# Fitting a minibinder to a Paenibacillus DUF1071 protein

The site on this DUF1071 domain-containing protein from Paenibacillus mixes hydrophobic side chains with charged ones across helices, strands and loops. A binder has to cover the oily surfaces while giving the nearby charges either a partner or access to water. All structures here are predicted, and every verdict on binding is computed from them rather than measured.

Target sequence: MDSVFKHLSTVDVGAFIEQKHDSLNYVPWVHAYSELRRQYPDSTYEVVRFPDERGNFVLPYLRTEVGYFVEMAVTVKGDRRSSLLPVMDEFGGTLFEPTAMDINTSIQRCLVKAIALHGLGLYVYAGEESPMMFPDGNHGETKGDPEEFPIPIFKDLRAEQGSKGAYYLMDIQIGEEIIEVAVVGELMELMDEIGLNQGDPCEVFYEERAGKFVATNIRKAS

The starting minibinder has 85 residues and meets the target mainly through helices 1 and 2. Each variant is built from, and compared with, the best design so far, called the working design.

Starting sequence: SEELQELADAEQVFQNALSAIAAAVQEVPDSEEAKRILREALALQHRNDYGDSKSSAEEIRRMAQRMEDVRRRVLRRRAEEEGLL

Predicted complex (target, then binder):
Amino acid sequence: MDSVFKHLSTVDVGAFIEQKHDSLNYVPWVHAYSELRRQYPDSTYEVVRFPDERGNFVLPYLRTEVGYFVEMAVTVKGDRRSSLLPVMDEFGGTLFEPTAMDINTSIQRCLVKAIALHGLGLYVYAGEESPMMFPDGNHGETKGDPEEFPIPIFKDLRAEQGSKGAYYLMDIQIGEEIIEVAVVGELMELMDEIGLNQGDPCEVFYEERAGKFVATNIRKAS
Amino acid sequence: SEELQELADAEQVFQNALSAIAAAVQEVPDSEEAKRILREALALQHRNDYGDSKSSAEEIRRMAQRMEDVRRRVLRRRAEEEGLL
């Protein structure tokens, strides 16, 4: 009864894998879907529809105050598998005003993920995060050893209103200096869950955008 | 391949719960509690690569239950305000 997954998970997609310079390997959606249809010609996909303002289920996306989402389902021999993904830019940031092209790109990614849930090409994606999103120097100690930086100390958190909605400004002390780091989007919820108190050590990853520091990840230091 | 099958099944359980959360948010878009639960679910998805989805599936299912409770409460309150209950 699960021969579809067993079969598809053994299909070698190596000839379809593409690599963009030093980025991760991926299977283009056209090849993933074509190979699925070649193996199981009656396979179908569905762009899941969401209601518009009048309640008609016609939108290929879900709009929320926390971002846009798309959902794809793929049916193989009557077995339906689905995936829901946020609409993101190339850096993993939420797109609050996505274009139609952004929506379509997210649909294509979502389709490939739903196909992988049936087994096809799953081994390409299993267990890995994108290197471009989270650079990983963990080869033991070849380069990624922690630097001798002072552990950041949480000092203050303030809620602010910006042109794109609410965000936090977080003050952290690194050695003798206090820096201000903006916390936007999903990281605001993470900050609330962590529950840092003044003086707590924390790990803050950030980057400079337009002359301001913006958090990319936050963890409570152990 | 049996490990891959388990991974795919766990991920599908995760995706079903996430989809239910997203669907519920549409019915109660102004609920701050519903938006908070959706943000929690998305943060979990971000951490939850295919390699970790087994442990995350139970957590997201609990979030889906919390969301359903919020949905029912808000919709009941709305119906009472409109005189339908």
């Amino acid at each position: 009864m699960d021969s579809v997954f067993k079969h598809l998970s053994t299909v070698d997609v190596g000839a379809f894998i593409e690599q963009k310079h030093d980025s991760l390997n991926y299977v283009p959606w056209v090849h993933a879907y074509s190979e699925l249809r070649r193996q199981y010609p009656d396979s179908t996909y569905e762009v899941v529809r969401f209601p518009d303002e009048r309640g008609n289920f016609v939108l290929p996306y879900l709009r929320t105050e926390v971002g846009y989402f798309v959902e794809m389902a793929v049916t193989v021999k009557g077995d339906r598998r689905s995936s829901l993904l946020p609409v993101m830019d190339e850096f993993g940031g939420t797109l609050f005003e996505p274009t139609a092209m952004d929506i379509n790109t997210s649909i294509q990614r979502c389709l490939v993920k739903a196909i992988a849930l049936h087994g096809l090409g799953l081994y390409v994606y299993a267990g890995e995060e994108s290197p471009m999103m989270f650079p990983d120097g963990n080869h033991g100690e070849t380069k990624g050893d922690p630097e001798e930086f002072p552990i950041p100390i949480f000092k203050d958190l303030r809620a602010e209103q910006g042109s794109k909605g609410a965000y936090y400004l977080m003050d952290i002390q690194i050695g003798e200096e206090i820096i201000e780091v903006a916390v936007v989007g999903e990281l605001m919820e993470l900050m609330d869950e962590i529950g840092l108190n003044q003086g707590d050590p924390c790990e803050v990853f950030y980057e400079e955008r337009a002359g301001k520091f913006v958090a990319t990840n936050i963890r409570k230091a152990s | 391949s049996e490990e891959l099958q388990e991974l795919a099944d766990a991920e599908q359980v995760f995706q079903n719960a996430l989809s239910a959360i997203a669907a519920a948010v549409q019915e109660v878009p102004d609920s701050e509690e519903a938006k908070r639960i959706l943000r929690e679910a998305l943060a979990l998805q971000h951490r939850n690569d295919y390699g970790d989805s087994k442990s995350s599936a139970e957590e997201i299912r609990r979030m889906a239950q919390r969301m359903e409770d919020v949905r029912r409460r808000v919709l009941r309150r709305r119906a009472e305000e409109e005189g339908l209950l």

## The face of helix 1

S19K, midway along helix 1, is predicted to be deleterious. The binder's Ser19 hydrogen-bonds to target Glu71. Lysine makes a salt bridge there instead and also reaches target Leu84 and Ser82, but the salt bridge between binder Asp9 and target Arg81 disappears. That distant loss may outweigh the local gains.

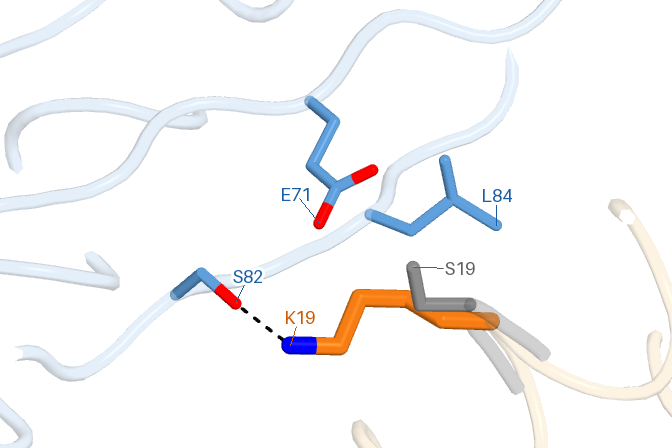
S19K near target Glu71, Ser82 and Leu84, with the old side chain in gray, the new one in orange and target residues in blue. Dashes in these pictures mark polar contacts in a single prediction; the text counts only contacts that most of the models share.

L4V, near the start of the same helix, is predicted to be strongly deleterious. The binder's Leu4 rests against target Phe5 and Leu122, whereas the valine variant cannot be placed reliably on the target. Valine is shorter and less suited to a helix, so it probably covers this hydrophobic patch poorly.

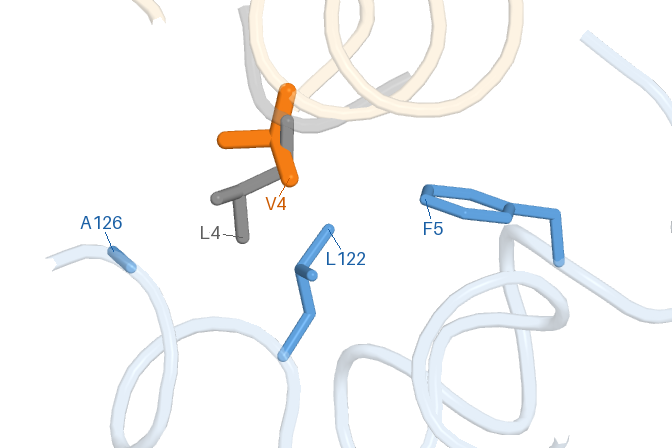
L4V with target Phe5, Leu122 and Ala126.

The substitution D9N is also predicted to be deleterious. The salt bridge from binder Asp9 to target Arg81 dwindles to a glancing contact. Since asparagine is nearly the same size as aspartate, the negative charge is the likely asset.

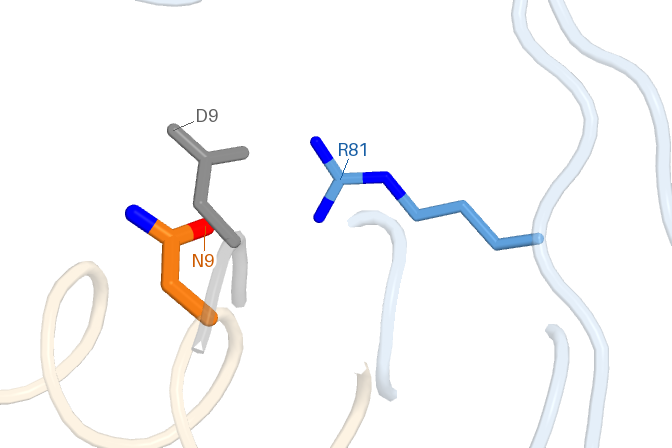
D9N beside target Arg81.

For A8D, the prediction is strongly deleterious. The binder's Ala8 fits against target Phe5 and Leu117, and with aspartate no dependable binding arrangement emerges. A larger, charged group would plausibly have to shed water here for little return.

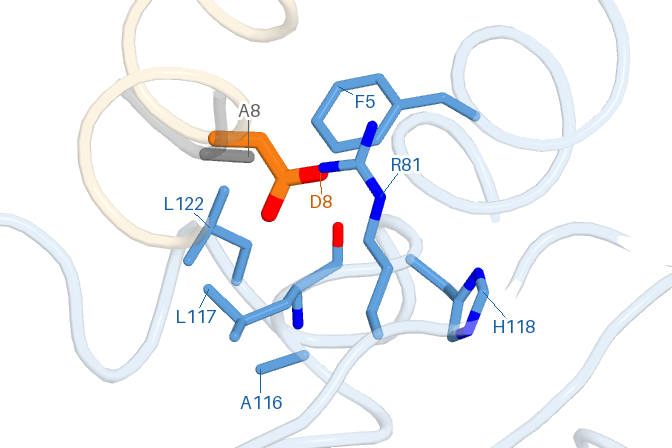
A8D, laid onto the earlier design's pose, with target Phe5, Arg81, Ala116, Leu117, His118 and Leu122.

## Helix 2 and the flanks of helix 1

Q45V+H46F, in helix 2, is predicted to be deleterious. The binder's Gln45 hydrogen-bonds to the backbone of target Leu84, while its His46 has no consistent partner. Both replacements meet target Pro86, and the phenylalanine also reaches Met88. However, valine cannot keep the hydrogen bond, and the binder's Asp9 again loses target Arg81. The added hydrophobic contact seems not to repay these losses, though neither substitution can be blamed alone.

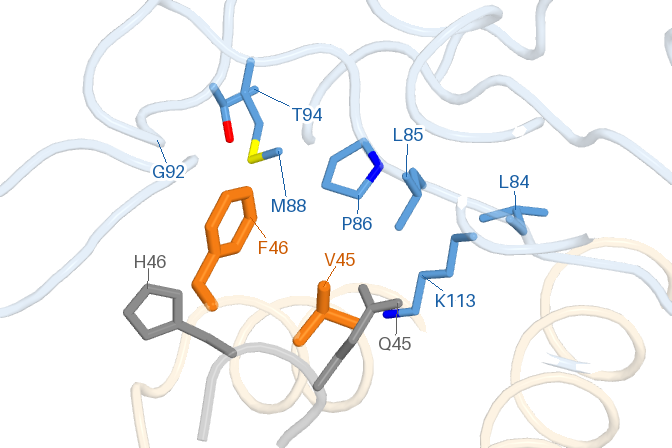
Q45V+H46F with target Leu84, Leu85, Pro86, Met88, Gly92, Thr94 and Lys113.

A43L is likewise predicted to be deleterious. Neither side chain at this helix 2 position holds a lasting contact, yet the binder moves. Its Arg39 gains a salt bridge to target Glu65, while its Lys35 and Leu38 no longer nestle against target Glu65 and Val66, respectively. The cost appears indirect.

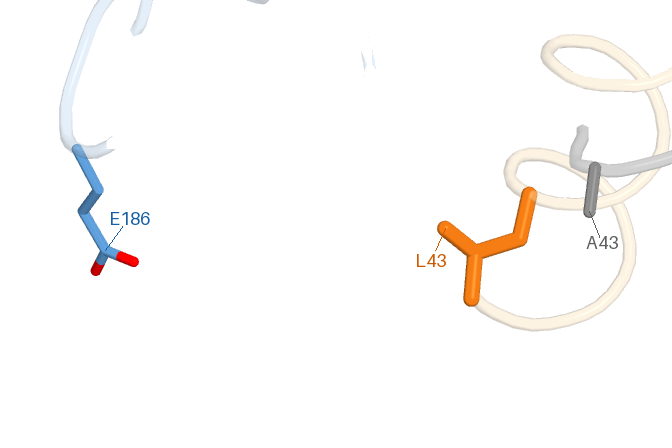
A43L with target Glu186.

A23R+H46Y, one substitution in each helix, is predicted to be strongly beneficial. Neither original residue engages the target consistently. Now binder Arg23 lies against target Phe50 and forms a salt bridge with Glu71, which suits a side chain with a hydrocarbon stem and a positive tip. Binder Tyr46 meets target Arg209. As the binder resettles, its Asp49 pairs with target Lys113, and its Asp30 and Glu32 no longer crowd the like-charged target Glu65. The credit cannot be divided, and both substitutions enter the working design.

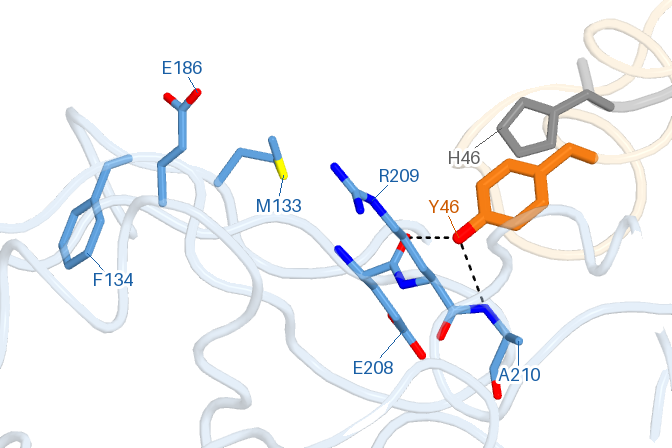
H46Y with target Met133, Phe134, Glu186, Glu208, Arg209 and Ala210.

D49A, in helix 2, is predicted to be neutral. It removes the new salt bridge to target Lys113, leaving an alanine that only grazes the target's Pro131 to Met133. Meanwhile, binder Tyr46 gains target Met133 and Phe134, and binder Tyr50 gains target Pro131, which may compensate. The working design keeps aspartate.

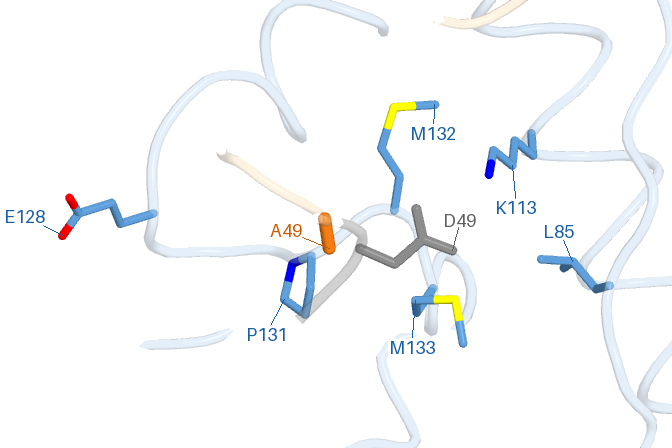
D49A with target Leu85, Lys113, Glu128, Pro131, Met132 and Met133.

Back in helix 1, Q5M is also neutral in the prediction. Methionine preserves the glutamine's contact with target Phe5 and adds one with target Asp2. Either long side chain seems adequate, and glutamine stays.

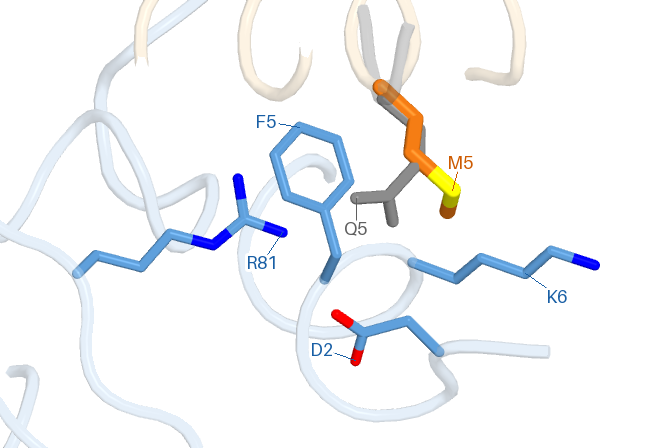
Q5M with target Asp2, Phe5, Lys6 and Arg81.

A8E+D49E is predicted to be strongly deleterious. In the working design, binder Ala8 touches target Phe5 and hydrogen-bonds through its backbone to target Arg81, while binder Asp49 pairs with target Lys113. The variant yields no trustworthy complex. Position 8 is the likelier culprit, given the result with aspartate there, but D49E is not tested alone.

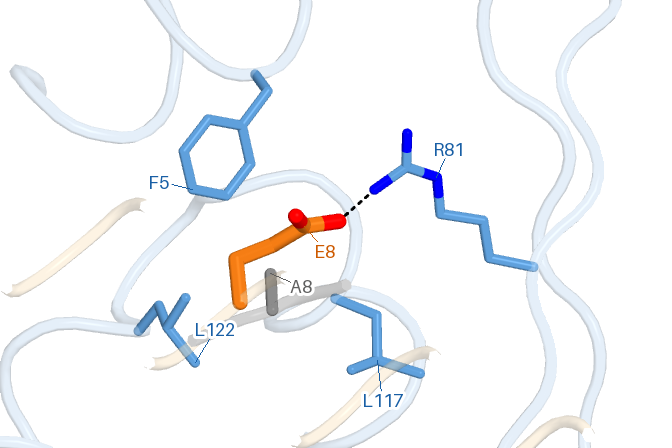
A8E with target Phe5, Arg81, Leu117 and Leu122.

## The connecting loop and the polar side of helix 1

D30G, in the loop between the helices, is predicted to be beneficial. The binder's Asp30 has no regular contact at this stage, whereas Gly30 hydrogen-bonds through its backbone to target Glu65. Binder Lys35 also settles against that glutamate again, although binder Glu11 loses its salt bridge to target Lys113. Glycine's flexibility and lack of charge probably let the loop approach the acidic residue. The substitution is carried forward.

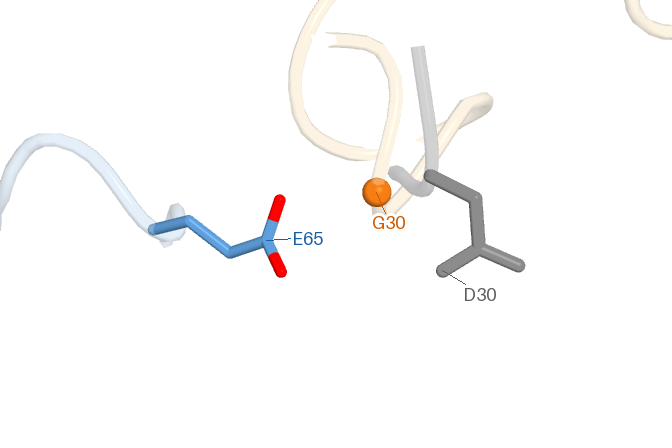
D30G beside target Glu65.

Next door, P29A is predicted to be neutral. Proline and alanine both merely brush target Glu65, so the ring seems to contribute little to the interface. The working design retains proline.

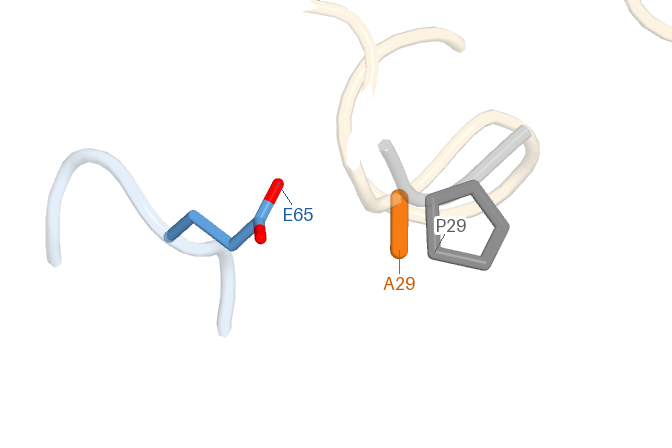
P29A beside target Glu65.

The helix 1 pair D9A+N16D is predicted to be deleterious. Alanine gives up the salt bridge to target Arg81, and binder residue 16 remains only marginally in touch with target Ser82. The binder shifts, and its Gln12 loses a hydrogen bond to that serine. The result agrees with D9N in suggesting a need for the charge, although N16D may contribute.

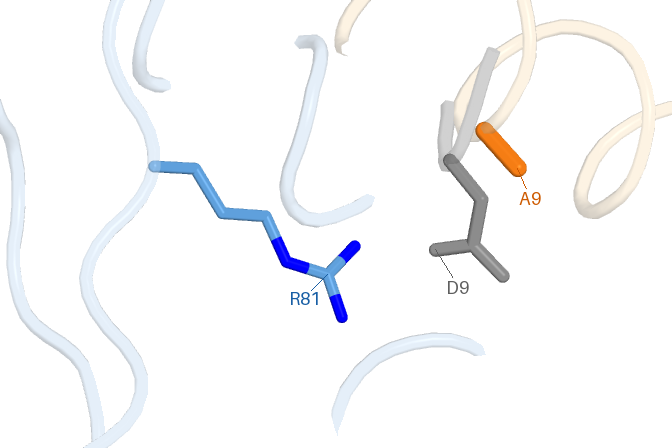
D9A beside target Arg81.

With R23H+G30N, the predicted effect is strongly deleterious. Histidine at binder position 23 still meets target Phe50, but offers Glu71 a hydrogen bond in place of a salt bridge. Asparagine at position 30 loses the backbone bond to target Glu65, and binder Glu32 again sits near that like charge. Binder Gln26 also loses its bond to the backbone of target Arg63. Either substitution, or both, could be responsible.

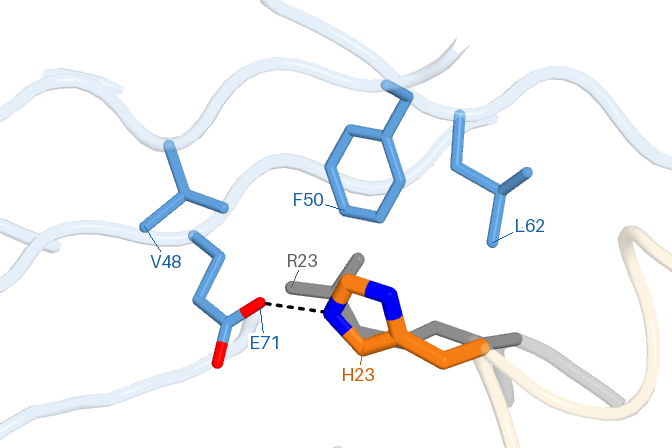
R23H with target Val48, Phe50, Leu62 and Glu71.

## Around the end of helix 2 and the start of helix 1

D52P, in the loop after helix 2, is predicted to be beneficial. Neither residue makes a persistent target contact, but nearby interactions change. Binder Gln45 gains a hydrogen bond to target Lys113, and binder Lys54 reaches target Ala126. Binder Tyr46 gains target Met88 while losing a bond to the backbone of Glu208. Proline may restrict the loop to a helpful shape, though the contacts do not establish this. It joins the working design.

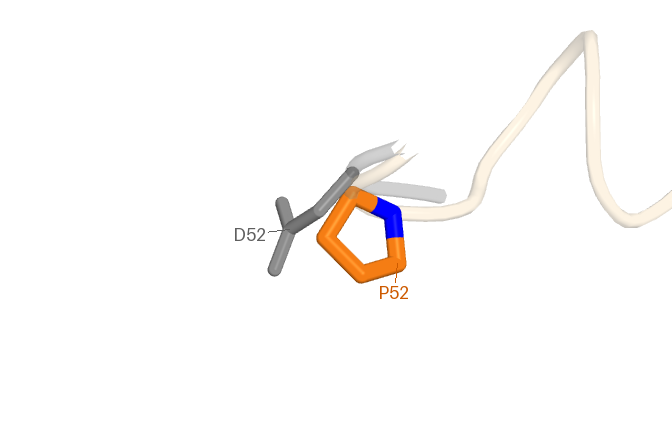
D52P, with the old binder laid onto the new pose and no target residue close enough to be drawn.

S1R+Y46R is predicted to be deleterious. At the binder's N terminus, only a faint contact with target Ser9 is lost. In helix 2, Tyr46 covers target Met88 and Gly92, whereas arginine just skims target His139. The contacts made by binder Gln45 with target Lys113 and by binder Lys54 with target Ala126 also vanish. Losing the tyrosine is the more plausible cause, but it is not isolated.

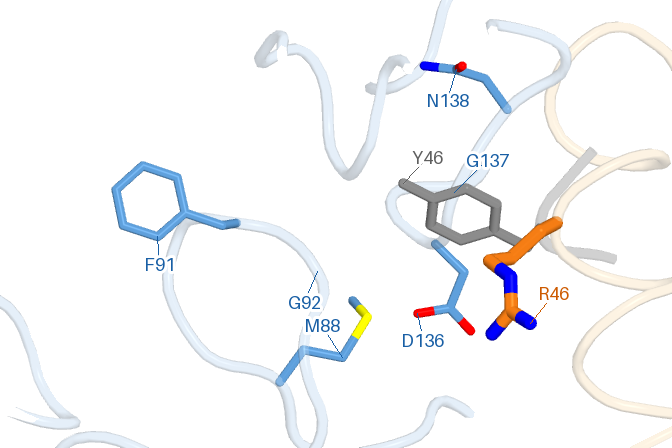
Y46R with target Met88, Phe91, Gly92, Asp136, Gly137 and Asn138.

E11G, in helix 1, is predicted to be neutral. Glycine gives up most of the glutamate's contact with target Leu117, and binder Gln45 loses its bond to target Lys113. These interactions appear dispensable here, and glutamate is kept.

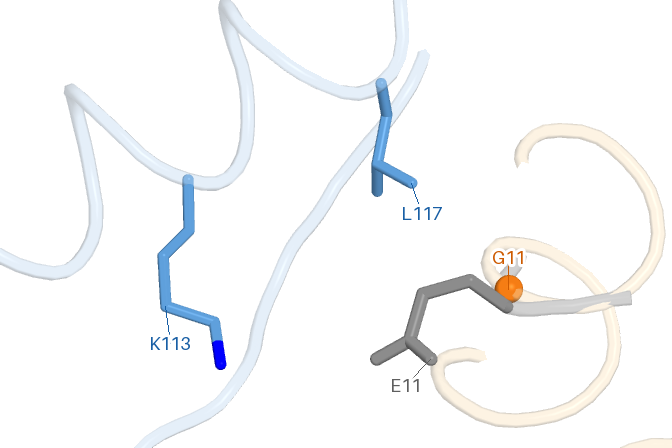
E11G with target Lys113 and Leu117.

## What the target wants

The best design carries A23R+D30G+H46Y+D52P. Together these substitutions are predicted to be strongly beneficial relative to the start, and the interface is modelled with confidence.

Final sequence: SEELQELADAEQVFQNALSAIARAVQEVPGSEEAKRILREALALQYRNDYGPSKSSAEEIRRMAQRMEDVRRRVLRRRAEEEGLL

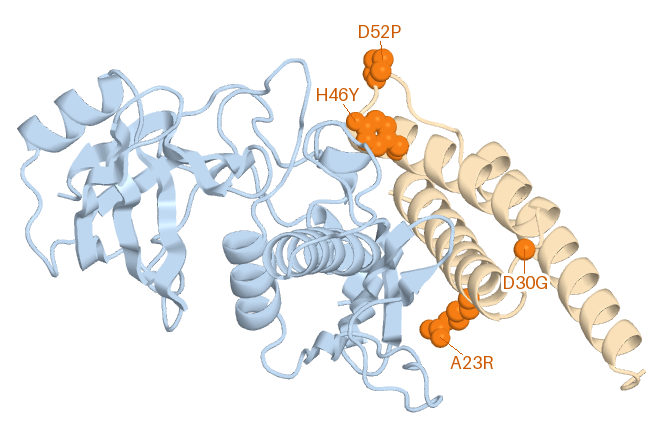
The final complex, with the target in pale blue, the binder in pale orange and side chains that differ from the start as orange spheres.

The predictions favor a close hydrophobic fit around target Phe5, with leucine at binder position 4 and a small, uncharged alanine at position 8. Further along helix 1, they favor aspartate at position 9 for target Arg81 and serine over lysine at position 19. Arginine at position 23 suits target Phe50 and Glu71, though it is only tested alongside other changes.

In helix 2, the favored design keeps Gln45 bonded to the backbone of target Leu84 and lays Tyr46 over target Met88 and Gly92, again on evidence from paired substitutions. Binder Leu18, Leu38 and Leu42 supply further hydrophobic contact with target Leu84, Val66, Phe69 and Pro86, but are never varied. In the loops, the predictions favor glycine at binder position 30, beside target Glu65, and proline at position 52.

Binder positions 5, 11, 29 and 49 tolerate the single substitutions tried. The predictions argue against shortening the binder's Leu4, putting an acid at position 8, neutralizing Asp9, enlarging Ala43 to leucine, or gaining local contacts at the expense of established polar ones.